Mutating a helical minibinder against the toxin RelE

The target is the bacterial toxin RelE: MHIITRKRLNDFVQIHPETRSALEHWYRHMKRNHFASFAELRALFPTADQVGKLTVFNIGGNRVRLVAAIHYNRHKVYIRAVLTHQEYDQDKWKE

The starting binder has 75 residues: QNHQGLTPEQRDELLERVAERMFRGFRRRGRRLRRRLRRQLRRGEITRRQARRAFVRFINNFADRMMQAMDEIEQ

Structure prediction before any mutation:
């Protein structure tokens, strides 16, 4: 998948350096794979969830939530928010 | 007039800027919708299931518009 963009990951890692390895692992797997559907995505990321047509990844055990819009037909992933699990539970991605 | 003169990096930056602008608008409208739904829940005007469905429809409409805008930039 083509990821738009690494900048959002890098910005979050600057604030939360302990999350670097987990986010780089997520990025590598997302970049190396083509998914045709959410069902295929969940085969690789079994903790991924949907909120409507948006996708939420659980990264680094329970440390990071990543909210993305995924355009499966064009193999694009638009990262919309990268949050701690606490920020996500407070619905901060909607703010 | 077109995006044909852009490098791959410049195109990604354009996509990111458009997506970010759209998502900021989504968040603002989403906050207003959530406040309205919470009031309606407190007043017994809607159920929790109805409130969840209304917000899911809002999310889906945003996702569809964003994908359409990204498609137009990619062409």
């Amino acid at each position: 998948m083509h990821i738009i963009t690494r900048k959002r990951l890098n910005d979050f890692v600057q604030i939360h350096p302990e999350t670097r390895s987990a986010l780089e692992h997520w990025y590598r797997h997302m970049k190396r794979n083509h998914f045709a559907s959410f069902a295929e995505l969940r085969a690789l990321f079994p903790t991924a969830d949907q909120v409507g047509k948006l996708t939420v990844f659980n990264i680094g055990g329970n440390r990071v939530r990543l909210v993305a819009a995924i355009h499966y037909n064009r193999h694009k992933v638009y990262i919309r928010a990268v949050l701690t699990h606490q920020e996500y539970d407070q619905d901060k991605w909607k703010e | 007039q077109n995006h044909q003169g852009l490098t791959p990096e410049q195109r990604d930056e354009l996509l990111e800027r458009v997506a970010e602008r759209m998502f900021r608008g989504f968040r603002r409208r989403g906050r207003r919708l959530r406040r309205r739904l919470r009031r309606q829940l407190r007043r017994g005007e809607i159920t929790r299931r109805q409130a969840r469905r209304a917000f899911v429809r809002f999310i889906n409409n945003f996702a569809d518009r964003m994908m359409q805008a990204m498609d137009e930039i990619e062409q």

The site spans RelE's strands and neighboring loops and helices. It offers nonpolar and aromatic side chains (I4, V51, L54, A69, Y78, W93) among many positive ones (R8, K53, R74, K76, R80, K94). The binder lays two helices across this surface. All structures and binding outcomes described here are computed rather than measured.

Each mutant is made from, and compared with, the parent sequence, meaning the best design so far. Below, target residues are marked as RelE's, and all others belong to the binder.

Against the target, the F23Y/D71N/E74Q mutant is predicted to perform far worse than the parent sequence. In the parent, F23 on the first helix rests against RelE R80 and W93, while D71 and E74 on the second form salt bridges with RelE R74 and K76. The mutant adds a hydroxyl to the ring, removes both charges and has no reliable modelled position. It is discarded.

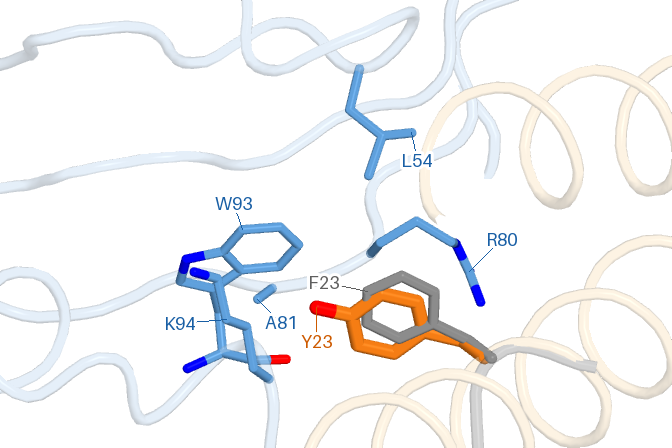
F23Y, overlaid on the parent's pose near RelE L54, R80 and W93, with the old side chain gray, the new one orange and target residues blue. Dashes in these pictures mark polar contacts in a single prediction; the text follows the consensus of the predictions, so the two can differ.

With D12E/A19Y/F23Q, the predicted interaction is essentially undisturbed. E12 keeps the hydrogen bond to RelE H2. Y19 reaches RelE I4 and Y78 and hydrogen bonds to the backbone of RelE I79, while Q23 trades aromatic packing for a hydrogen bond to RelE R80. E16 loses its salt bridges. Gains and losses may cancel, and the parent stays.

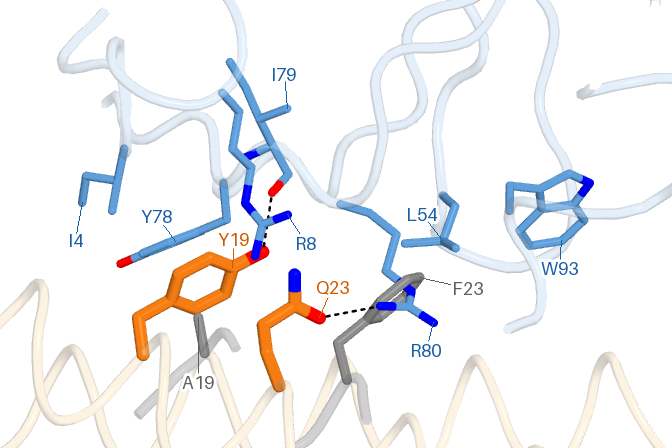
A19Y and F23Q beside RelE I4, Y78, I79, R80 and W93.

For this binder, E20Q/F23M/E74D is expected to hinder binding greatly. Q20 lacks the charge that pairs E20 with RelE R8 and R80, M23 replaces a flat ring with a flexible chain, and D74 shortens the acid facing RelE K76. No dependable complex emerges to separate these effects, and the parent is retained.

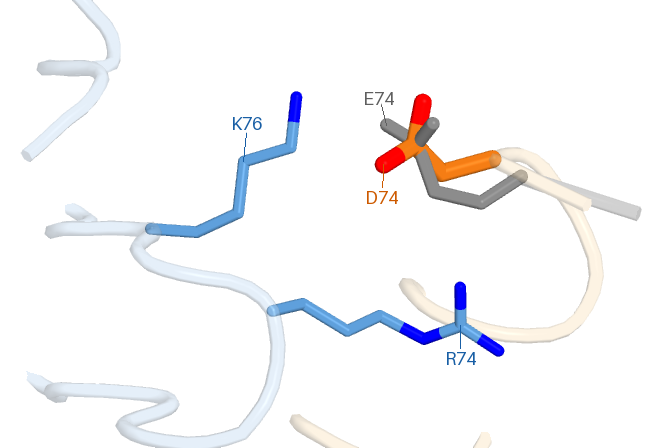
E74D, superimposed on the parent's pose near RelE R74 and K76.

The computed effect of E20Q/V56N/E74W is a large drop in target engagement. The acids serving RelE R8, R80 and K76 disappear, and V56, which only grazes RelE G52, becomes polar. Lost attraction to a positive surface is a plausible cause, although the mutant's placement is uncertain. It is set aside.

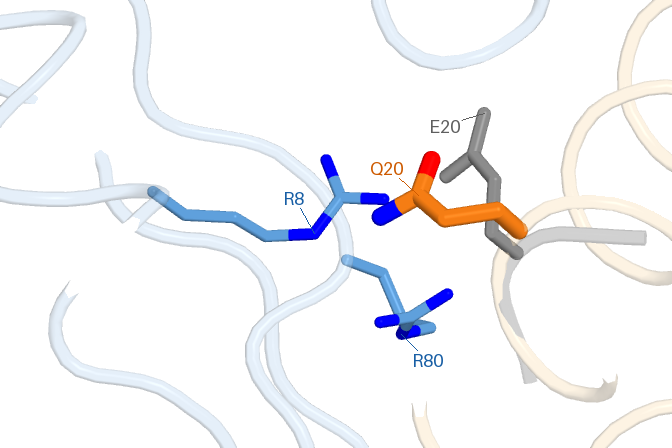
E20Q, overlaid on the parent's pose near RelE R8 and R80.

Carrying F23M/D64N/E74N, the binder is predicted to be much weaker than the parent sequence. The ring against RelE R80 and W93 goes, along with the charges paired with RelE K53 and K76. Asparagine can hydrogen bond but cannot form a salt bridge, which may contribute. The new contacts cannot be assigned, and the parent stands.

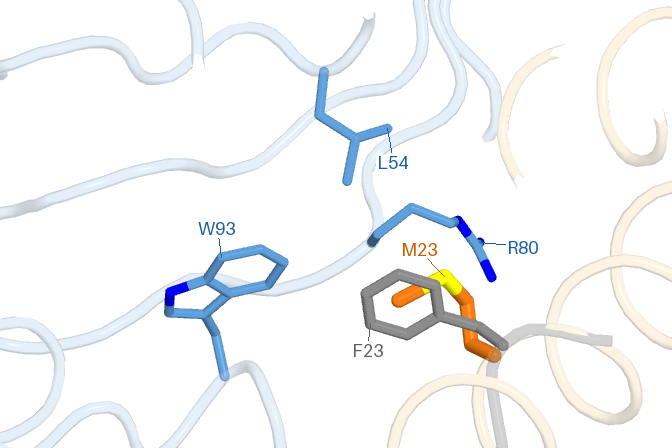
F23M, placed on the parent's pose beside RelE L54, R80 and W93.

Against RelE, the V56I/M67F/Q68R form is predicted to perform far better than the parent sequence. I56, one carbon larger than valine, now packs against RelE V51 and G52. F67 keeps methionine's contacts with RelE A69, I70 and H71 and adds RelE Y78. Position 68 makes no lasting contact before or after, so fuller nonpolar packing is the likeliest explanation, though no mutation is tested alone. This mutant becomes the parent sequence.

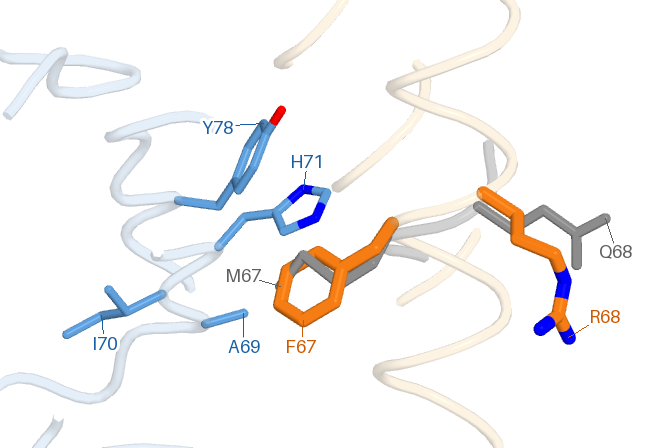
M67F and Q68R, shown with RelE A69, I70, H71 and Y78.

Due to R31P/N60Y/F67L, the modelled interaction is severely undermined. R31 only brushes RelE K94 and E95, but proline there could distort the first helix. Bulky tyrosine replaces an asparagine bonded to the backbone of RelE K53, and leucine removes the ring beside RelE Y78. The mutant finds no convincing fit and is dropped.

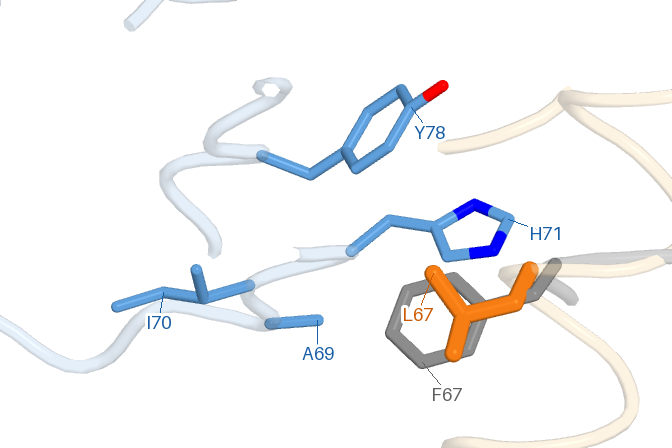
F67L, overlaid on the parent's pose near RelE A69, I70, H71 and Y78.

For this binder, F23Q/I56Q/F67M is predicted to hinder binding sharply. Polar glutamines replace the side chains lying against RelE W93 and V51, and position 67 reverts to methionine. Weakening several nonpolar patches together may explain why no clear binding arrangement appears. The parent is kept.

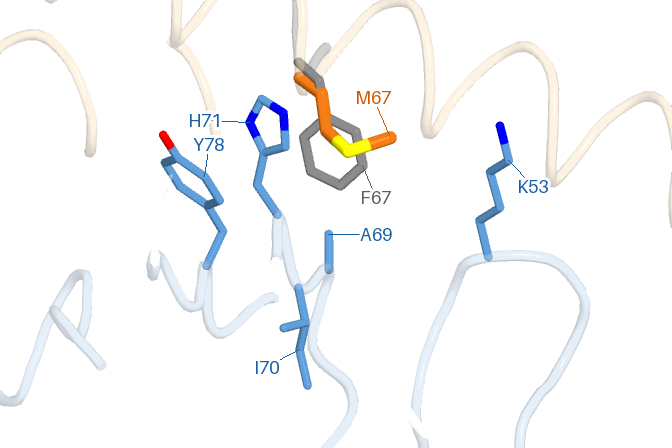
F67M, superimposed on the parent's pose near RelE K53, A69, H71 and Y78.

The expected effect of T7S/F23Q/F67M is greatly reduced engagement. T7 lies in a loop with no stable target contact, so suspicion falls on losing both rings, though the mutant cannot be placed reliably. F23Q is tolerated earlier alongside D12E/A19Y, which may supply compensation missing here. The parent is unchanged.

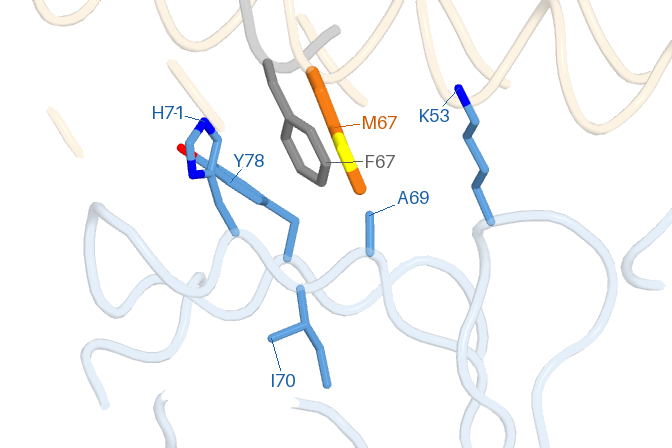
F67M beside RelE A69, I70, H71 and Y78.

Carrying E20P/F23L/R27S, the binder is expected to be far weaker than the parent sequence. Proline removes the acid facing RelE R8 and R80 and may kink the first helix. Leucine offers RelE W93 no ring, and serine is probably too short to reach RelE K94 and E95 as R27 does. The complex is unresolved, and the mutations are abandoned.

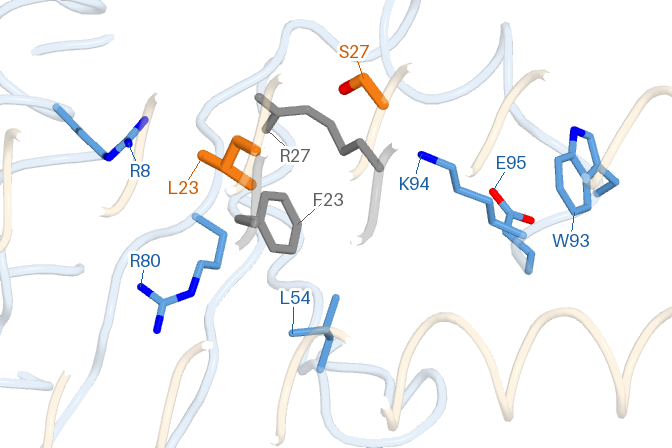
F23L and R27S near RelE R80, W93, K94 and E95.

Against the target, the E16A/F26M/R34M form is computed to perform worse than the parent sequence. A16 cannot form salt bridges with RelE R8 and R80, and the unmutated E20 loses its own as well. M26 only skims RelE W93, where phenylalanine packs, and M34 loses arginine's contact with RelE K94. The first helix appears to loosen along its length, and the parent stays.

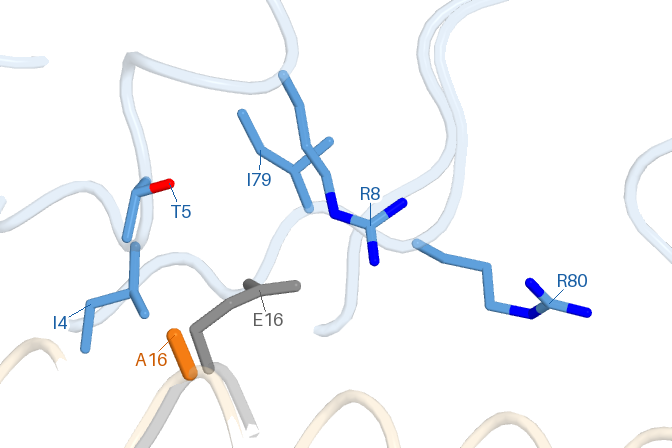
E16A near RelE I4, T5, R8 and R80.

Due to L15R/A63V/E74D, the predicted interaction is reinforced. R15 keeps leucine's contact with RelE I4 and extends to RelE Y78, despite approaching the like charge of RelE K76. V63 adds RelE L54 to alanine's contact with RelE K53. D74 loses some packing but preserves the salt bridge to RelE K76, and R34 gains a hydrogen bond to the backbone of RelE K94. The added contacts plausibly outweigh the repulsion, and all three mutations pass into the new parent sequence.

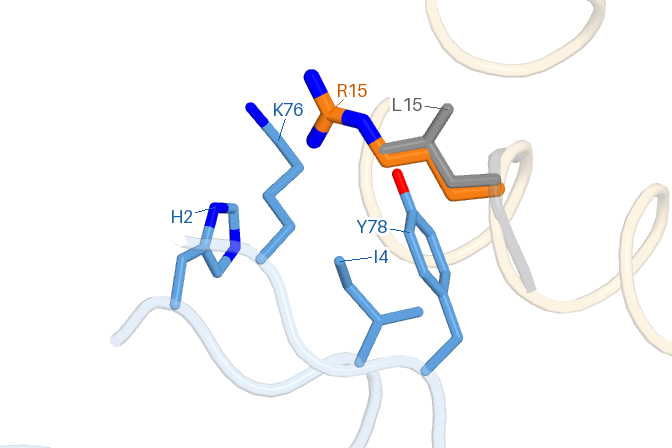
L15R among RelE H2, I4, K76 and Y78.

For this binder, F23L/F55G/I59M is modelled to hinder binding severely. L23 loses RelE W93 and scarcely reaches RelE R80. G55 gives up the contact with RelE K94 and may destabilize the second helix. M59 adds RelE V51 to its contact with RelE L54, but F26 also leaves RelE W93 and E20 loses its bridge to RelE R80. The aromatic packing seems to unravel, and the parent is retained.

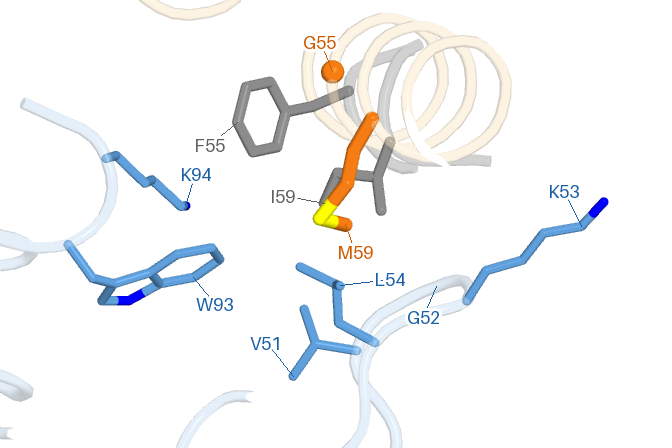
I59M and F55G near RelE V51, L54, W93 and K94.

The predicted effect of D12K/D64E/D74E is a steep fall in engagement. K12 reverses the charge of a residue hydrogen bonded to RelE H2, while the acids facing RelE K53 and K76 lengthen. Since E74 forms its salt bridge in earlier parents, the other mutations are likelier causes, but there is no trustworthy structure to confirm this. The mutant is discarded.

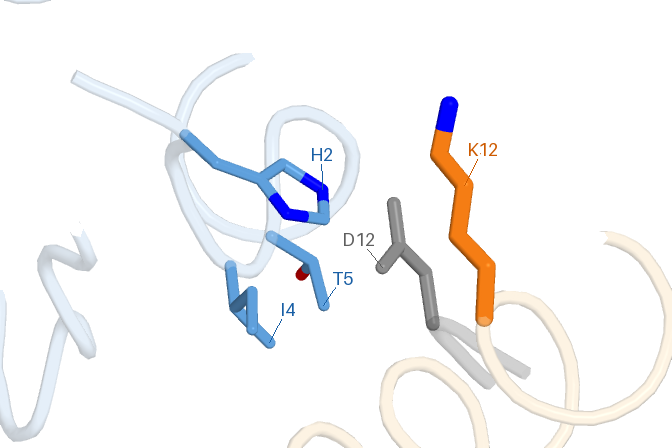
D12K beside RelE H2, I4 and T5.

Carrying R43S/M66F/F67M, the binder is predicted to be weaker than the parent sequence. Position 43 has no persistent target contact, F66 touches RelE A69 as well as RelE Y78, and M67 keeps the same partners as F67. These local contacts do not explain the decline. The cost may be indirect, since R15, F23 and D74 lose their interactions with RelE Y78, W93 and K76, respectively. The parent stands.

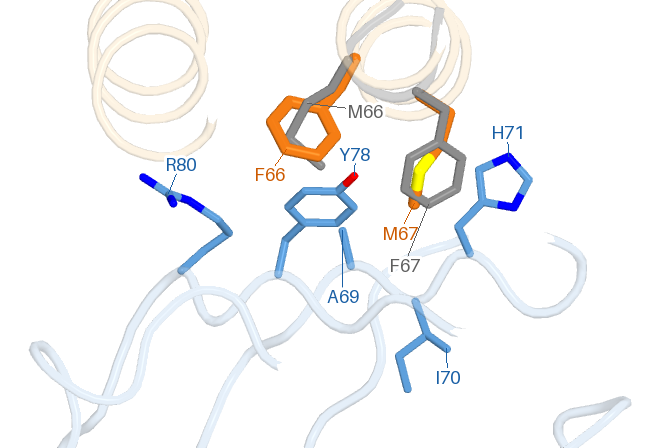
M66F and F67M near RelE A69, H71, Y78 and R80.

Against RelE, the I56V/M66Q/D71N form is expected to perform far worse than the parent sequence. V56 withdraws from RelE V51, and polar Q66 only grazes RelE Y78, which R15 also leaves. N71 makes a hydrogen bond to RelE R74 in place of a salt bridge, and D74 switches from RelE K76 to that arginine. Packing and charge pairing probably both suffer, and the parent is kept.

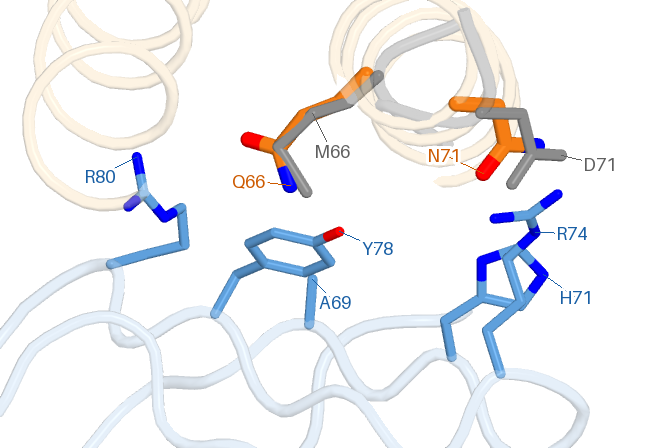
M66Q and D71N near RelE A69, R74, Y78 and R80.

The best design overall combines V56I/M67F/Q68R with L15R/A63V/E74D. Its interface is modelled with confidence, and it is predicted to bind far better than the starting binder.

Its sequence is: QNHQGLTPEQRDELRERVAERMFRGFRRRGRRLRRRLRRQLRRGEITRRQARRAFIRFINNFVDRMFRAMDEIDQ

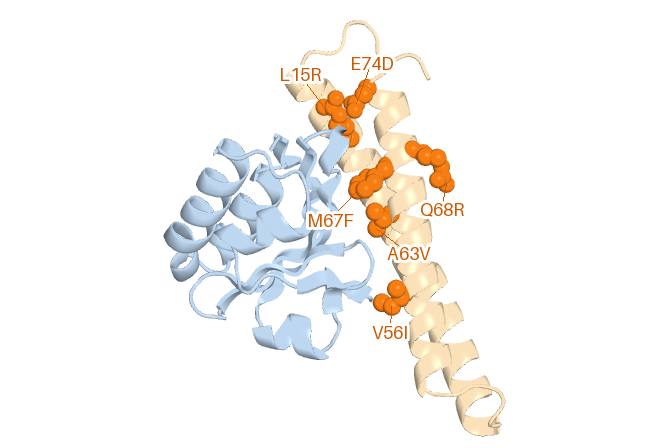
The whole final complex, with RelE pale blue, the binder pale orange and side chains that differ from the start as orange spheres.

The predictions favor a binder that meets RelE's positive residues with acids and covers the nonpolar patches between them. On the first helix, this means E16 and E20 facing RelE R8 and R80, the rings of F23 and F26 on RelE W93, and the long side chains of R27 and R34 along RelE K94. An acid at position 12 suits RelE H2, and R15 spans RelE I4 and Y78.

On the second helix, they favor F55 against RelE K94, branched nonpolar residues at 56, 59 and 63 over RelE V51 to L54, and M66, F67 and M70 around RelE Y78. Acids at 64, 71 and 74 pair with RelE K53, R74 and K76. Because the mutations come in groups, each single preference is an inference. Taken together, the predictions disfavor neutralizing several acids, removing interface rings without compensating contacts, making the second helix's packing residues polar, and putting proline or glycine within the binding helices.